Student: The target is a bacterial CRM domain-containing protein, with this sequence: MNAKKRSKLSSLSHHLDPLVFIGRGGVNDGVINSIEKNIEKYELIKVKFNDHKENKKELSKKISETLDCEVVKIIGHTLILYKENSDSEKRSIKV

The starting antibody Fv is: VH: QVQLQQSGPDVVRPGVSVKISCKGSGYTFDDSFMHWVKQSHAKSLEWIGVIFTGFDQLKYNQKFKGKAAITVDKSSSTAYLELARLTSEDSAIYYCASKDYLLGDYYWGQGTSVTVSS VL: DIVLTQSPATLSVTPGDSVSLSCRASQTVYNELHWYQQKSHESPRLLIKYATESVSGIPSRFSGSGSGTDFTLSINSVETEDFGMYFCQQIDDLPRTFGAGTKLELK

Modelled complex:
């Protein structure tokens, strides 16, 4: 993903509310399944760390590798993920 | 234009339940966040919880678990807040507030007064 | 829970005065803080989002500053329509929390 696309996705993400929350259970199967279905529909999503905040970079990498999605940024306790829908007619983000 | 229309005021006896409605129009209800907020005695605002209508994903303030239940009916674009086993401490104004997933600011309903009287 | 402490509790002013309202968070909330106005018998009205960002339809005399734990809402040249309650809200962590409010009233 080039720097121009990353910058536009970051700007679009600024006012998103979190769709997924990472609590005491960490990045378990439930969290992964929730991210997968939300990112497929909305492509650009915000994930919030309510717990495991000291491990957020490591956990973000795990999510990105597991779901084959891009980390747009990590700011505060917030993770921004992007995965372009392969079906061009289902795409909600225009970049 | 976005509108959130809440049900009218309720006066109820202690121990019963009440169900408040919030009907959304003028935006994509099925891809939106719907929050509920309690305001007791004109000042104190407390966040009750949120539902994301796209996948019925719920989060509650721990303080309201067992007291409040948030549901939606997508076919009528209406969210509900049910309050169980009411006491005088539940007397408040209850607001819904909603935001479209990608593009919106939060819009607030007009509020619903709940009065629990013996 | 993140506690938001608003001060002063009441601020008595004359129209034309400029005032500042304080909101202090018990831990950093970064820029994830909103300011609301609430007049008697009305729902809250968003004034400032993300600590400093203007909201469409809000008079320019309202501005926000601060980040982290210390936030300020400024009203430059208060008008009579501005009297009422002002709340801060943090949206960084769950549960979302509000301050107890500052009442702005005529001196």
């Amino acid at each position: 993903m080039n720097a121009k696309k990353r910058s536009k996705l970051s700007s679009l993400s600024h006012h998103l509310d979190p769709l997924v929350f990472i609590g005491r259970g960490g990045v378990n199967d439930g969290v992964i399944n929730s991210i997968e279905k939300n990112i497929e529909k909305y492509e650009l999503i915000k994930v919030k760390f309510n717990d495991h905040k000291e491990n957020k970079k490591e956990l973000s990498k795990k999510i990105s590798e597991t779901l084959d999605c891009e980390v747009v940024k990590i700011i505060g306790h917030t993770l921004i993920l992007y995965k372009e829908n392969s079906d061009s007619e289902k795409r909600s983000i225009k970049v | 234009q976005v509108q959130l229309q809440q049900s009218g005021p309720d006066v109820v006896r202690p121990g019963v339940s009440v169900k408040i409605s919030c009907k959304g129009s003028g935006y994509t209800f099925d891809d939106s966040f719907m929050h509920w907020v309690k305001q007791s005695h004109a000042k104190s605002l407390e966040w009750i919880g949120v539902i994301f209508t796209g996948f019925d994903q719920l989060k509650y303030n721990q303080k309201f678990k067992g007291k409040a239940a948030i549901t939606v009916d997508k076919s009528s674009s209406t969210a509900y807040l049910e309050l169980a086993r009411l006491t005088s401490e539940d007397s408040a104004i209850y607001y819904c507030a909603s935001k479209d997933y990608l593009l919106g600011d939060y819009y607030w309903g007009q509020g619903t007064s709940v009065t629990v009287s013996s | 829970d993140i506690v938001l402490t608003q001060s002063p509790a009441t601020l008595s002013v004359t129209p034309g005065d400029s005032v500042s309202l304080s909101c202090r968070a018990s831990q950093t909330v970064y820029n994830e803080l909103h300011w609301y106005q609430q007049k008697s018998h009305e729902s809250p009205r968003l004034l400032i989002k993300y600590a400093t960002e203007s909201v469409s339809g809000i008079p320019s005399r309202f501005s926000g500053s601060g980040s982290g734990t210390d936030f300020t809402l400024s009203i430059n040249s208060v008008e009579t329509e501005d009297f009422g309650m002002y709340f801060c809200q943090q949206i960084d962590d769950l549960p979302r929390t509000f301050g107890a409010g500052t009442k702005l009233e005529l001196k």

Tutor: All the structures and outcomes we discuss are computed predictions, with no experimental test behind them.

Student: Numbering each chain sequentially, what does heavy-chain Gly54→Ala do? This CDR-H2 glycine only grazes target Lys41 and Tyr42.

Tutor: It is predicted to be advantageous and becomes the incumbent. Alanine still only grazes those residues. Light-chain Tyr30 gains contact with target His77, while heavy-chain Phe55 loses Tyr42. The methyl group may steady the loop, but the contacts offer no clear explanation.

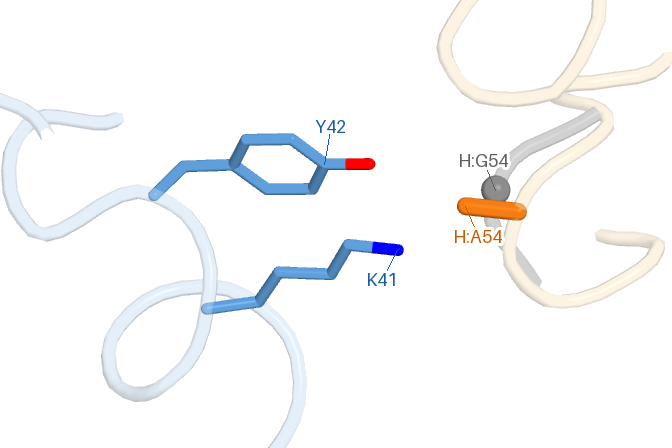
Heavy-chain Gly54→Ala beside target Lys41 and Tyr42, with the old residue gray, the new one orange and the target blue. Throughout, dashed lines are the polar contacts of just the one model drawn; only those that persist from model to model count as bonds in the text.

Student: What about heavy-chain Asp31→Glu with Phe55→Ile? Asp31, in CDR-H1, forms a salt bridge with target Lys41 and a hydrogen bond with Tyr42. Phe55 lies against helical Lys37, Asn38 and Lys41.

Tutor: Computed binding goes down sharply, so the incumbent stays. No reliable pose emerges. A longer acid and a smaller, branched hydrophobe may both fit this helix poorly, but their effects cannot be separated.

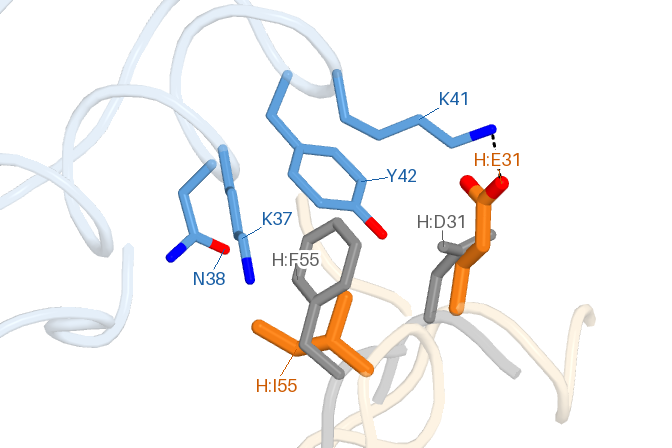
Heavy-chain Phe55→Ile and Asp31→Glu with target Lys37, Asn38, Lys41 and Tyr42.

Student: And heavy-chain Phe55→Val alone, at that same helix contact?

Tutor: That is predicted to be very damaging and is dropped. Valine makes no lasting contact with the target. It probably lacks the reach and broad face that let phenylalanine cover the hydrocarbon stems of the lysines.

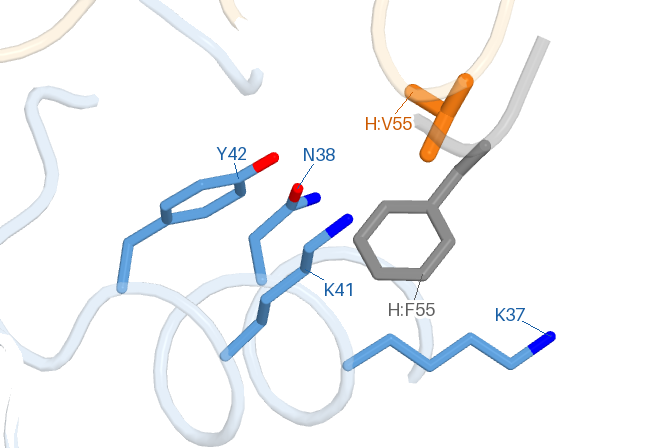
Heavy-chain Phe55→Val with target Lys37, Asn38, Lys41 and Tyr42.

Student: How does heavy-chain Asp100→Pro fare? This CDR-H3 aspartate has no persistent target contact.

Tutor: It is predicted to be tolerated, without displacing the incumbent. Proline also stays clear of the target, and contacts elsewhere are both gained and lost. The loop apparently accepts a more rigid residue here.

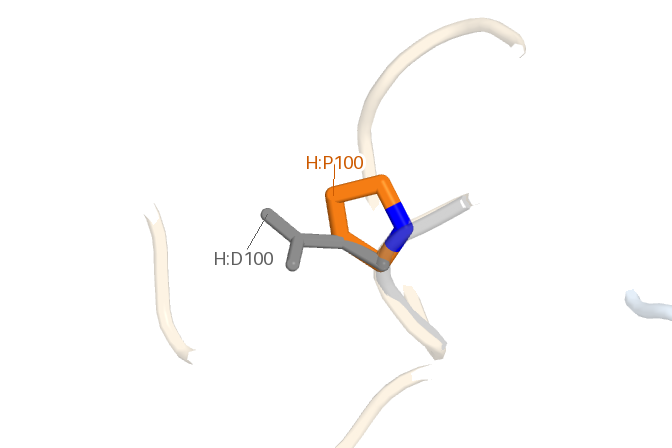
Heavy-chain Asp100→Pro, with no target residue near enough to draw.

Student: Suppose we combine heavy-chain Asp31→Phe and light-chain Glu53→Leu? Asp31 holds target Lys41 and Tyr42, while Glu53, in CDR-L2, hydrogen-bonds to target His14 and His15.

Tutor: The variant is far inferior by the score and is set aside. Its placement on the target is uncertain. Neither new side chain can supply those polar bonds, a plausible cause, though either replacement could dominate.

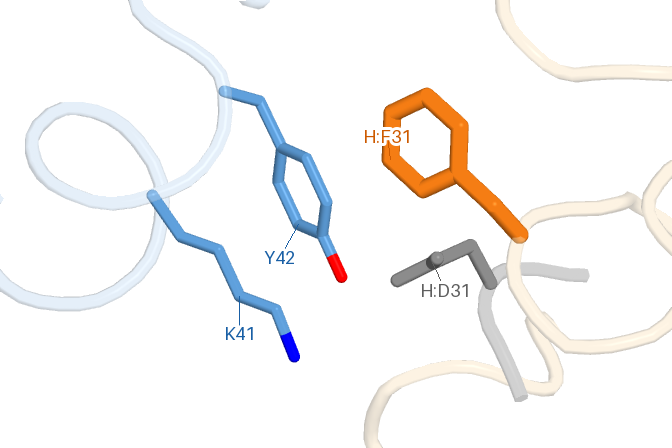
Heavy-chain Asp31→Phe with target Lys41 and Tyr42.

Student: What of light-chain Glu32→Lys with Arg96→Tyr? Glu32, in CDR-L1, forms a salt bridge with target Lys48, and Arg96, in CDR-L3, forms one with target Asp17.

Tutor: Computed binding goes up, making this the incumbent. Yet both bridges disappear, Lys32 sits near the like-charged target Lys46, and Tyr96 has no stable target contact. Light-chain Tyr50 does gain a hydrogen bond to the backbone of target His15. These contacts hardly explain the gain, and neither replacement can claim it alone.

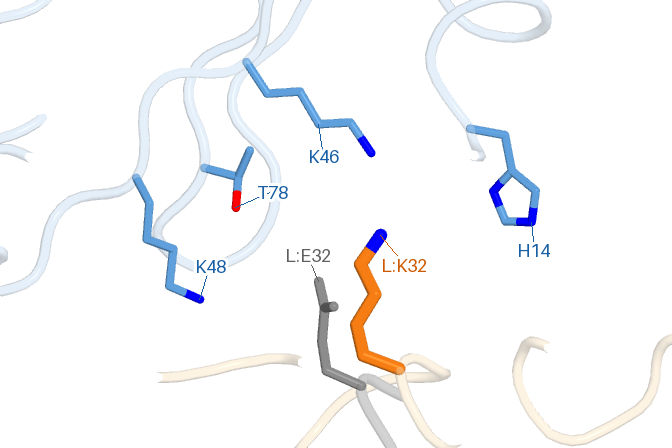
Light-chain Glu32→Lys with target His14, Lys46, Lys48 and Thr78.

Student: What happens with heavy-chain Leu102→Phe and Leu103→Gly in CDR-H3? Leu102 now only brushes target Leu16, and Leu103 makes no consistent contact.

Tutor: The pair is computed to be favorable and is carried forward. Phe102 nestles against target Leu16, Tyr42, Ser92 and Ile93, while Gly103 skims His15. The ring may cover this largely hydrophobic patch better, or glycine may let the loop settle, and we cannot apportion the credit.

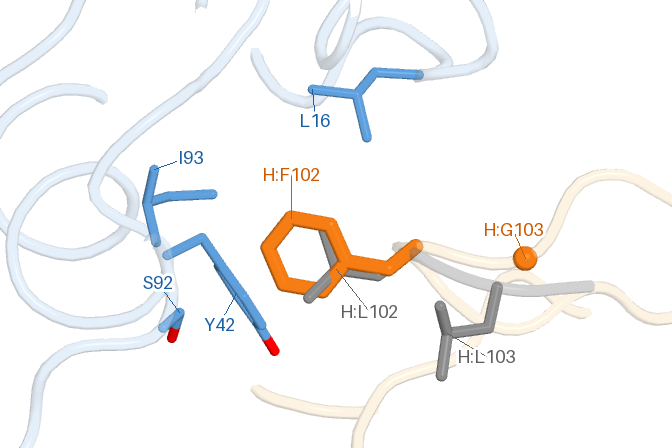
Heavy-chain Leu102→Phe and Leu103→Gly with target Leu16, Tyr42, Ser92 and Ile93.

Student: Consider heavy-chain Phe55→Arg with Tyr101→His. Phe55 covers the target helix. Tyr101 rests against target Leu16, Leu19 and Tyr42 and hydrogen-bonds to the Leu44 backbone.

Tutor: This is computed to be strongly unfavorable, and the incumbent stands. His101 keeps the tyrosine's contacts, but Arg55 trades the packing for a hydrogen bond to the backbone of target Lys37. Losing the ring and adding positive charge beside lysines probably hurts, although histidine may contribute.

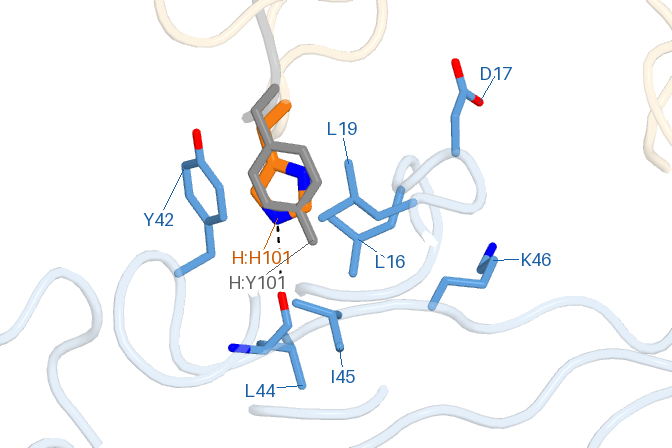
Heavy-chain Tyr101→His with target Leu16, Leu19, Tyr42 and Leu44.

Student: And heavy-chain Phe33→Arg with Tyr106→Asn? Phe33, in CDR-H1, sits against target Asp17 and Leu19, and Tyr106, in CDR-H3, hydrogen-bonds to Asp17.

Tutor: Computed binding falls steeply, so neither is kept. Arg33 scarcely meets Asp17 or Leu19, and Asn106 has no steady partner. Heavy-chain Phe52 and Phe102 also lose target Tyr42. This target loop seems to need well-placed rings more than another nearby positive charge.

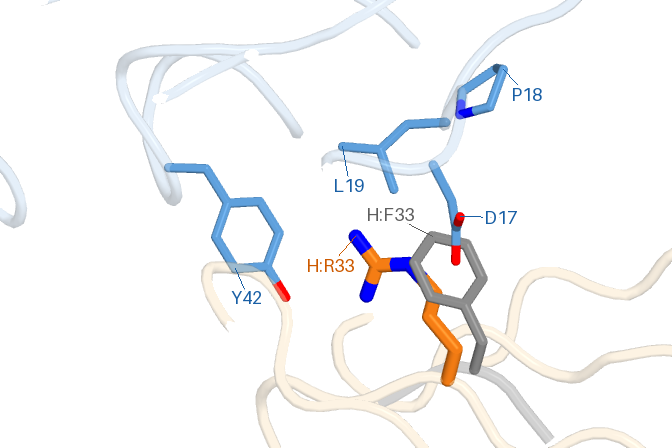
Heavy-chain Phe33→Arg with target Asp17, Pro18, Leu19 and Tyr42.

Student: How about heavy-chain Phe102→Glu with light-chain Lys32→Asp? Phe102 covers the patch around target Leu16 and Ile93. In the incumbent, Lys32 lies near target Lys48 and hydrogen-bonds to Thr78.

Tutor: The variant is inferior by the score and is discarded. Asp32 restores a salt bridge to Lys48, but Glu102 keeps only a faint contact with target Ser92. A charge beside the hydrophobic patch may cost more than the bridge returns.

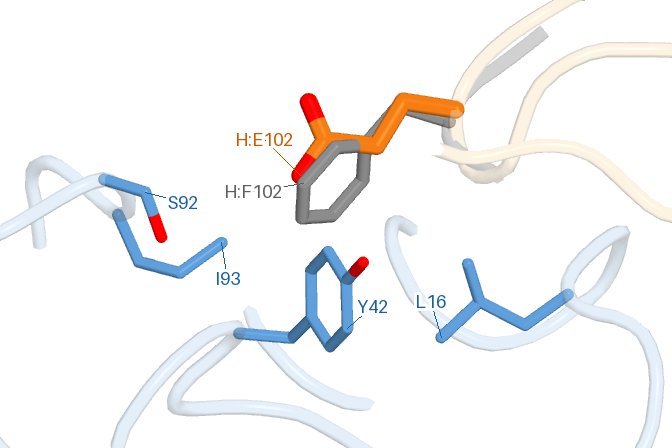
Heavy-chain Phe102→Glu with target Leu16, Tyr42, Ser92 and Ile93.

Student: What follows from light-chain Lys32→Phe with Asp92→Lys? Lys32 bonds to target Thr78, and Asp92, in CDR-L3, holds target Lys48 through a salt bridge and a backbone hydrogen bond.

Tutor: They are predicted to be damaging, leaving the incumbent in place. Phe32 finds no regular partner, and Lys92 retains only the backbone bond. Reversing the charge opposite Lys48 is a likely cost, as may be the lost Thr78 bond.

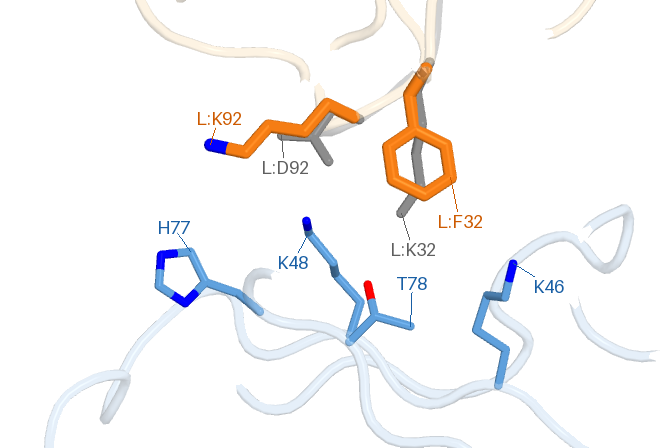
Light-chain Asp92→Lys and Lys32→Phe with target Lys46, Lys48, His77 and Thr78.

Student: What about heavy-chain Lys99→Asn with Tyr106→Lys? Lys99 forms a salt bridge with target Asp17 and a hydrogen bond to the His15 backbone. Tyr106 also bonds to Asp17.

Tutor: Computed binding goes down a long way, and we keep the incumbent. Asn99 hydrogen-bonds to Asp17, but the bridge and the His15 bond are gone, and Lys106 does not engage the target. Apparently the positive charge helps only where it is properly positioned.

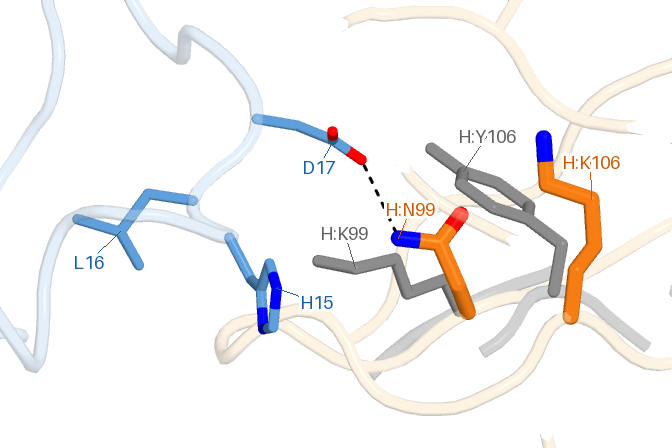
Heavy-chain Lys99→Asn and Tyr106→Lys with target His15, Leu16 and Asp17.

Student: And heavy-chain Phe52→Leu with light-chain Tyr50→Ser? Phe52, in CDR-H2, contacts target Leu19 and Tyr42. Tyr50 lies against target His15 and bonds to its backbone.

Tutor: The combination is predicted to be highly damaging and is not retained. Leu52 keeps both partners, but Ser50 hardly reaches His15, and heavy-chain Asp31 and Phe102 lose target Tyr42. Shrinking both aromatics probably loosens the fit in both places.

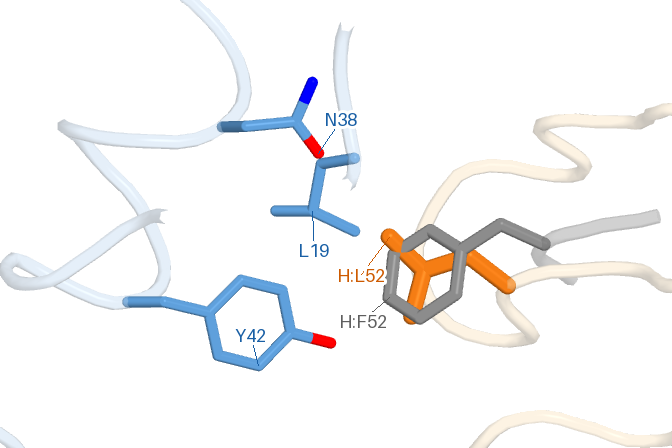
Heavy-chain Phe52→Leu with target Leu19, Asn38 and Tyr42.

Student: How does heavy-chain Phe52→Asn with Tyr101→His compare? Both original rings contact target Leu19 and Tyr42, and Tyr101 also reaches Leu16 and the Leu44 backbone.

Tutor: It is much inferior by the score, so nothing changes. His101 preserves those contacts and adds target Ile45, while Asn52 only skims Leu19, Asn38 and Tyr42. A small polar residue likely covers this surface poorly. Still, histidine appears only in unfavorable pairs, so it may share the blame.

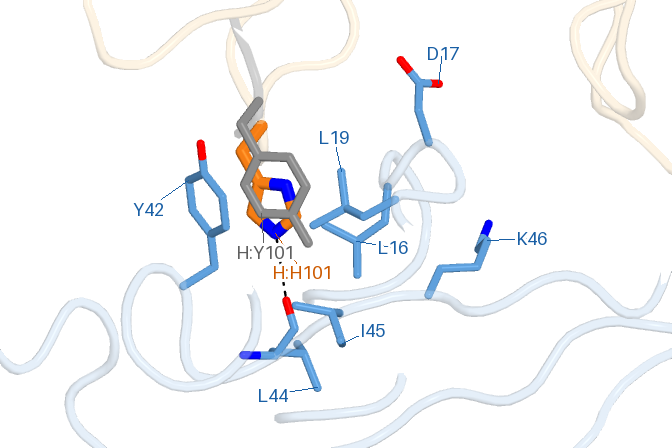
Heavy-chain Tyr101→His with target Leu16, Leu19, Tyr42, Leu44 and Ile45.

Student: What about heavy-chain Phe102→Val with light-chain Lys49→His? Phe102 contacts target Leu16, Tyr42, Ser92 and Ile93, while Lys49, in the framework, grazes target His15.

Tutor: The pair is predicted to be tolerated, and the incumbent remains. Val102 only brushes His15 and Leu16, and His49 still grazes His15. So much lost packing at so little cost suggests that the ring is dispensable, unless His49 compensates.

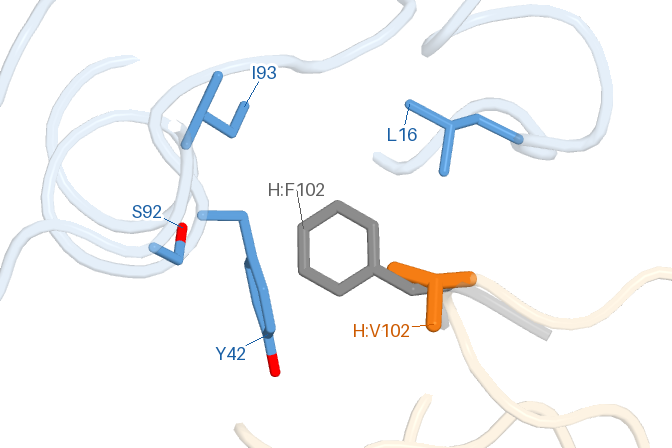
Heavy-chain Phe102→Val with target Leu16, Tyr42, Ser92 and Ile93.

Student: Which design is best overall?

Tutor: The one carrying heavy-chain Gly54→Ala, Leu102→Phe and Leu103→Gly with light-chain Glu32→Lys and Arg96→Tyr. It is far superior to the start by the score, with a confidently predicted interface: VH: QVQLQQSGPDVVRPGVSVKISCKGSGYTFDDSFMHWVKQSHAKSLEWIGVIFTAFDQLKYNQKFKGKAAITVDKSSSTAYLELARLTSEDSAIYYCASKDYFGGDYYWGQGTSVTVSS VL: DIVLTQSPATLSVTPGDSVSLSCRASQTVYNKLHWYQQKSHESPRLLIKYATESVSGIPSRFSGSGSGTDFTLSINSVETEDFGMYFCQQIDDLPYTFGAGTKLELK

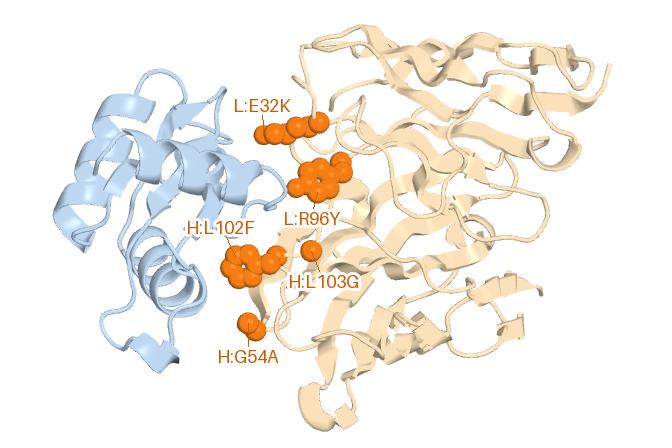
The whole final complex, with the target pale blue, the binder pale orange and side chains that differ from the start as orange spheres.

Student: What does this target want from a binder?

Tutor: The predictions favor aromatic coverage of the target helix and the surface around Leu16, Leu19 and Tyr42. Heavy-chain Phe55 has the clearest support. Evidence for heavy-chain Phe33, Phe52 and Tyr101, and for light-chain Tyr50 at target His15, comes from paired replacements.

They also favor well-placed polar partners: heavy-chain Asp31 for target Lys41, heavy-chain Lys99 and Tyr106 for Asp17, light-chain Glu53 for His14 and His15, and light-chain Asp92 for Lys48. Heavy-chain 54 suits alanine, and heavy-chain 102 appears to accept hydrophobes of different sizes, alongside Gly103.

They argue against shrinking the central rings or putting charges in place of hydrophobic contacts. Nor is every salt bridge worth keeping, since those of light-chain Glu32 and Arg96 disappear together while computed binding goes up.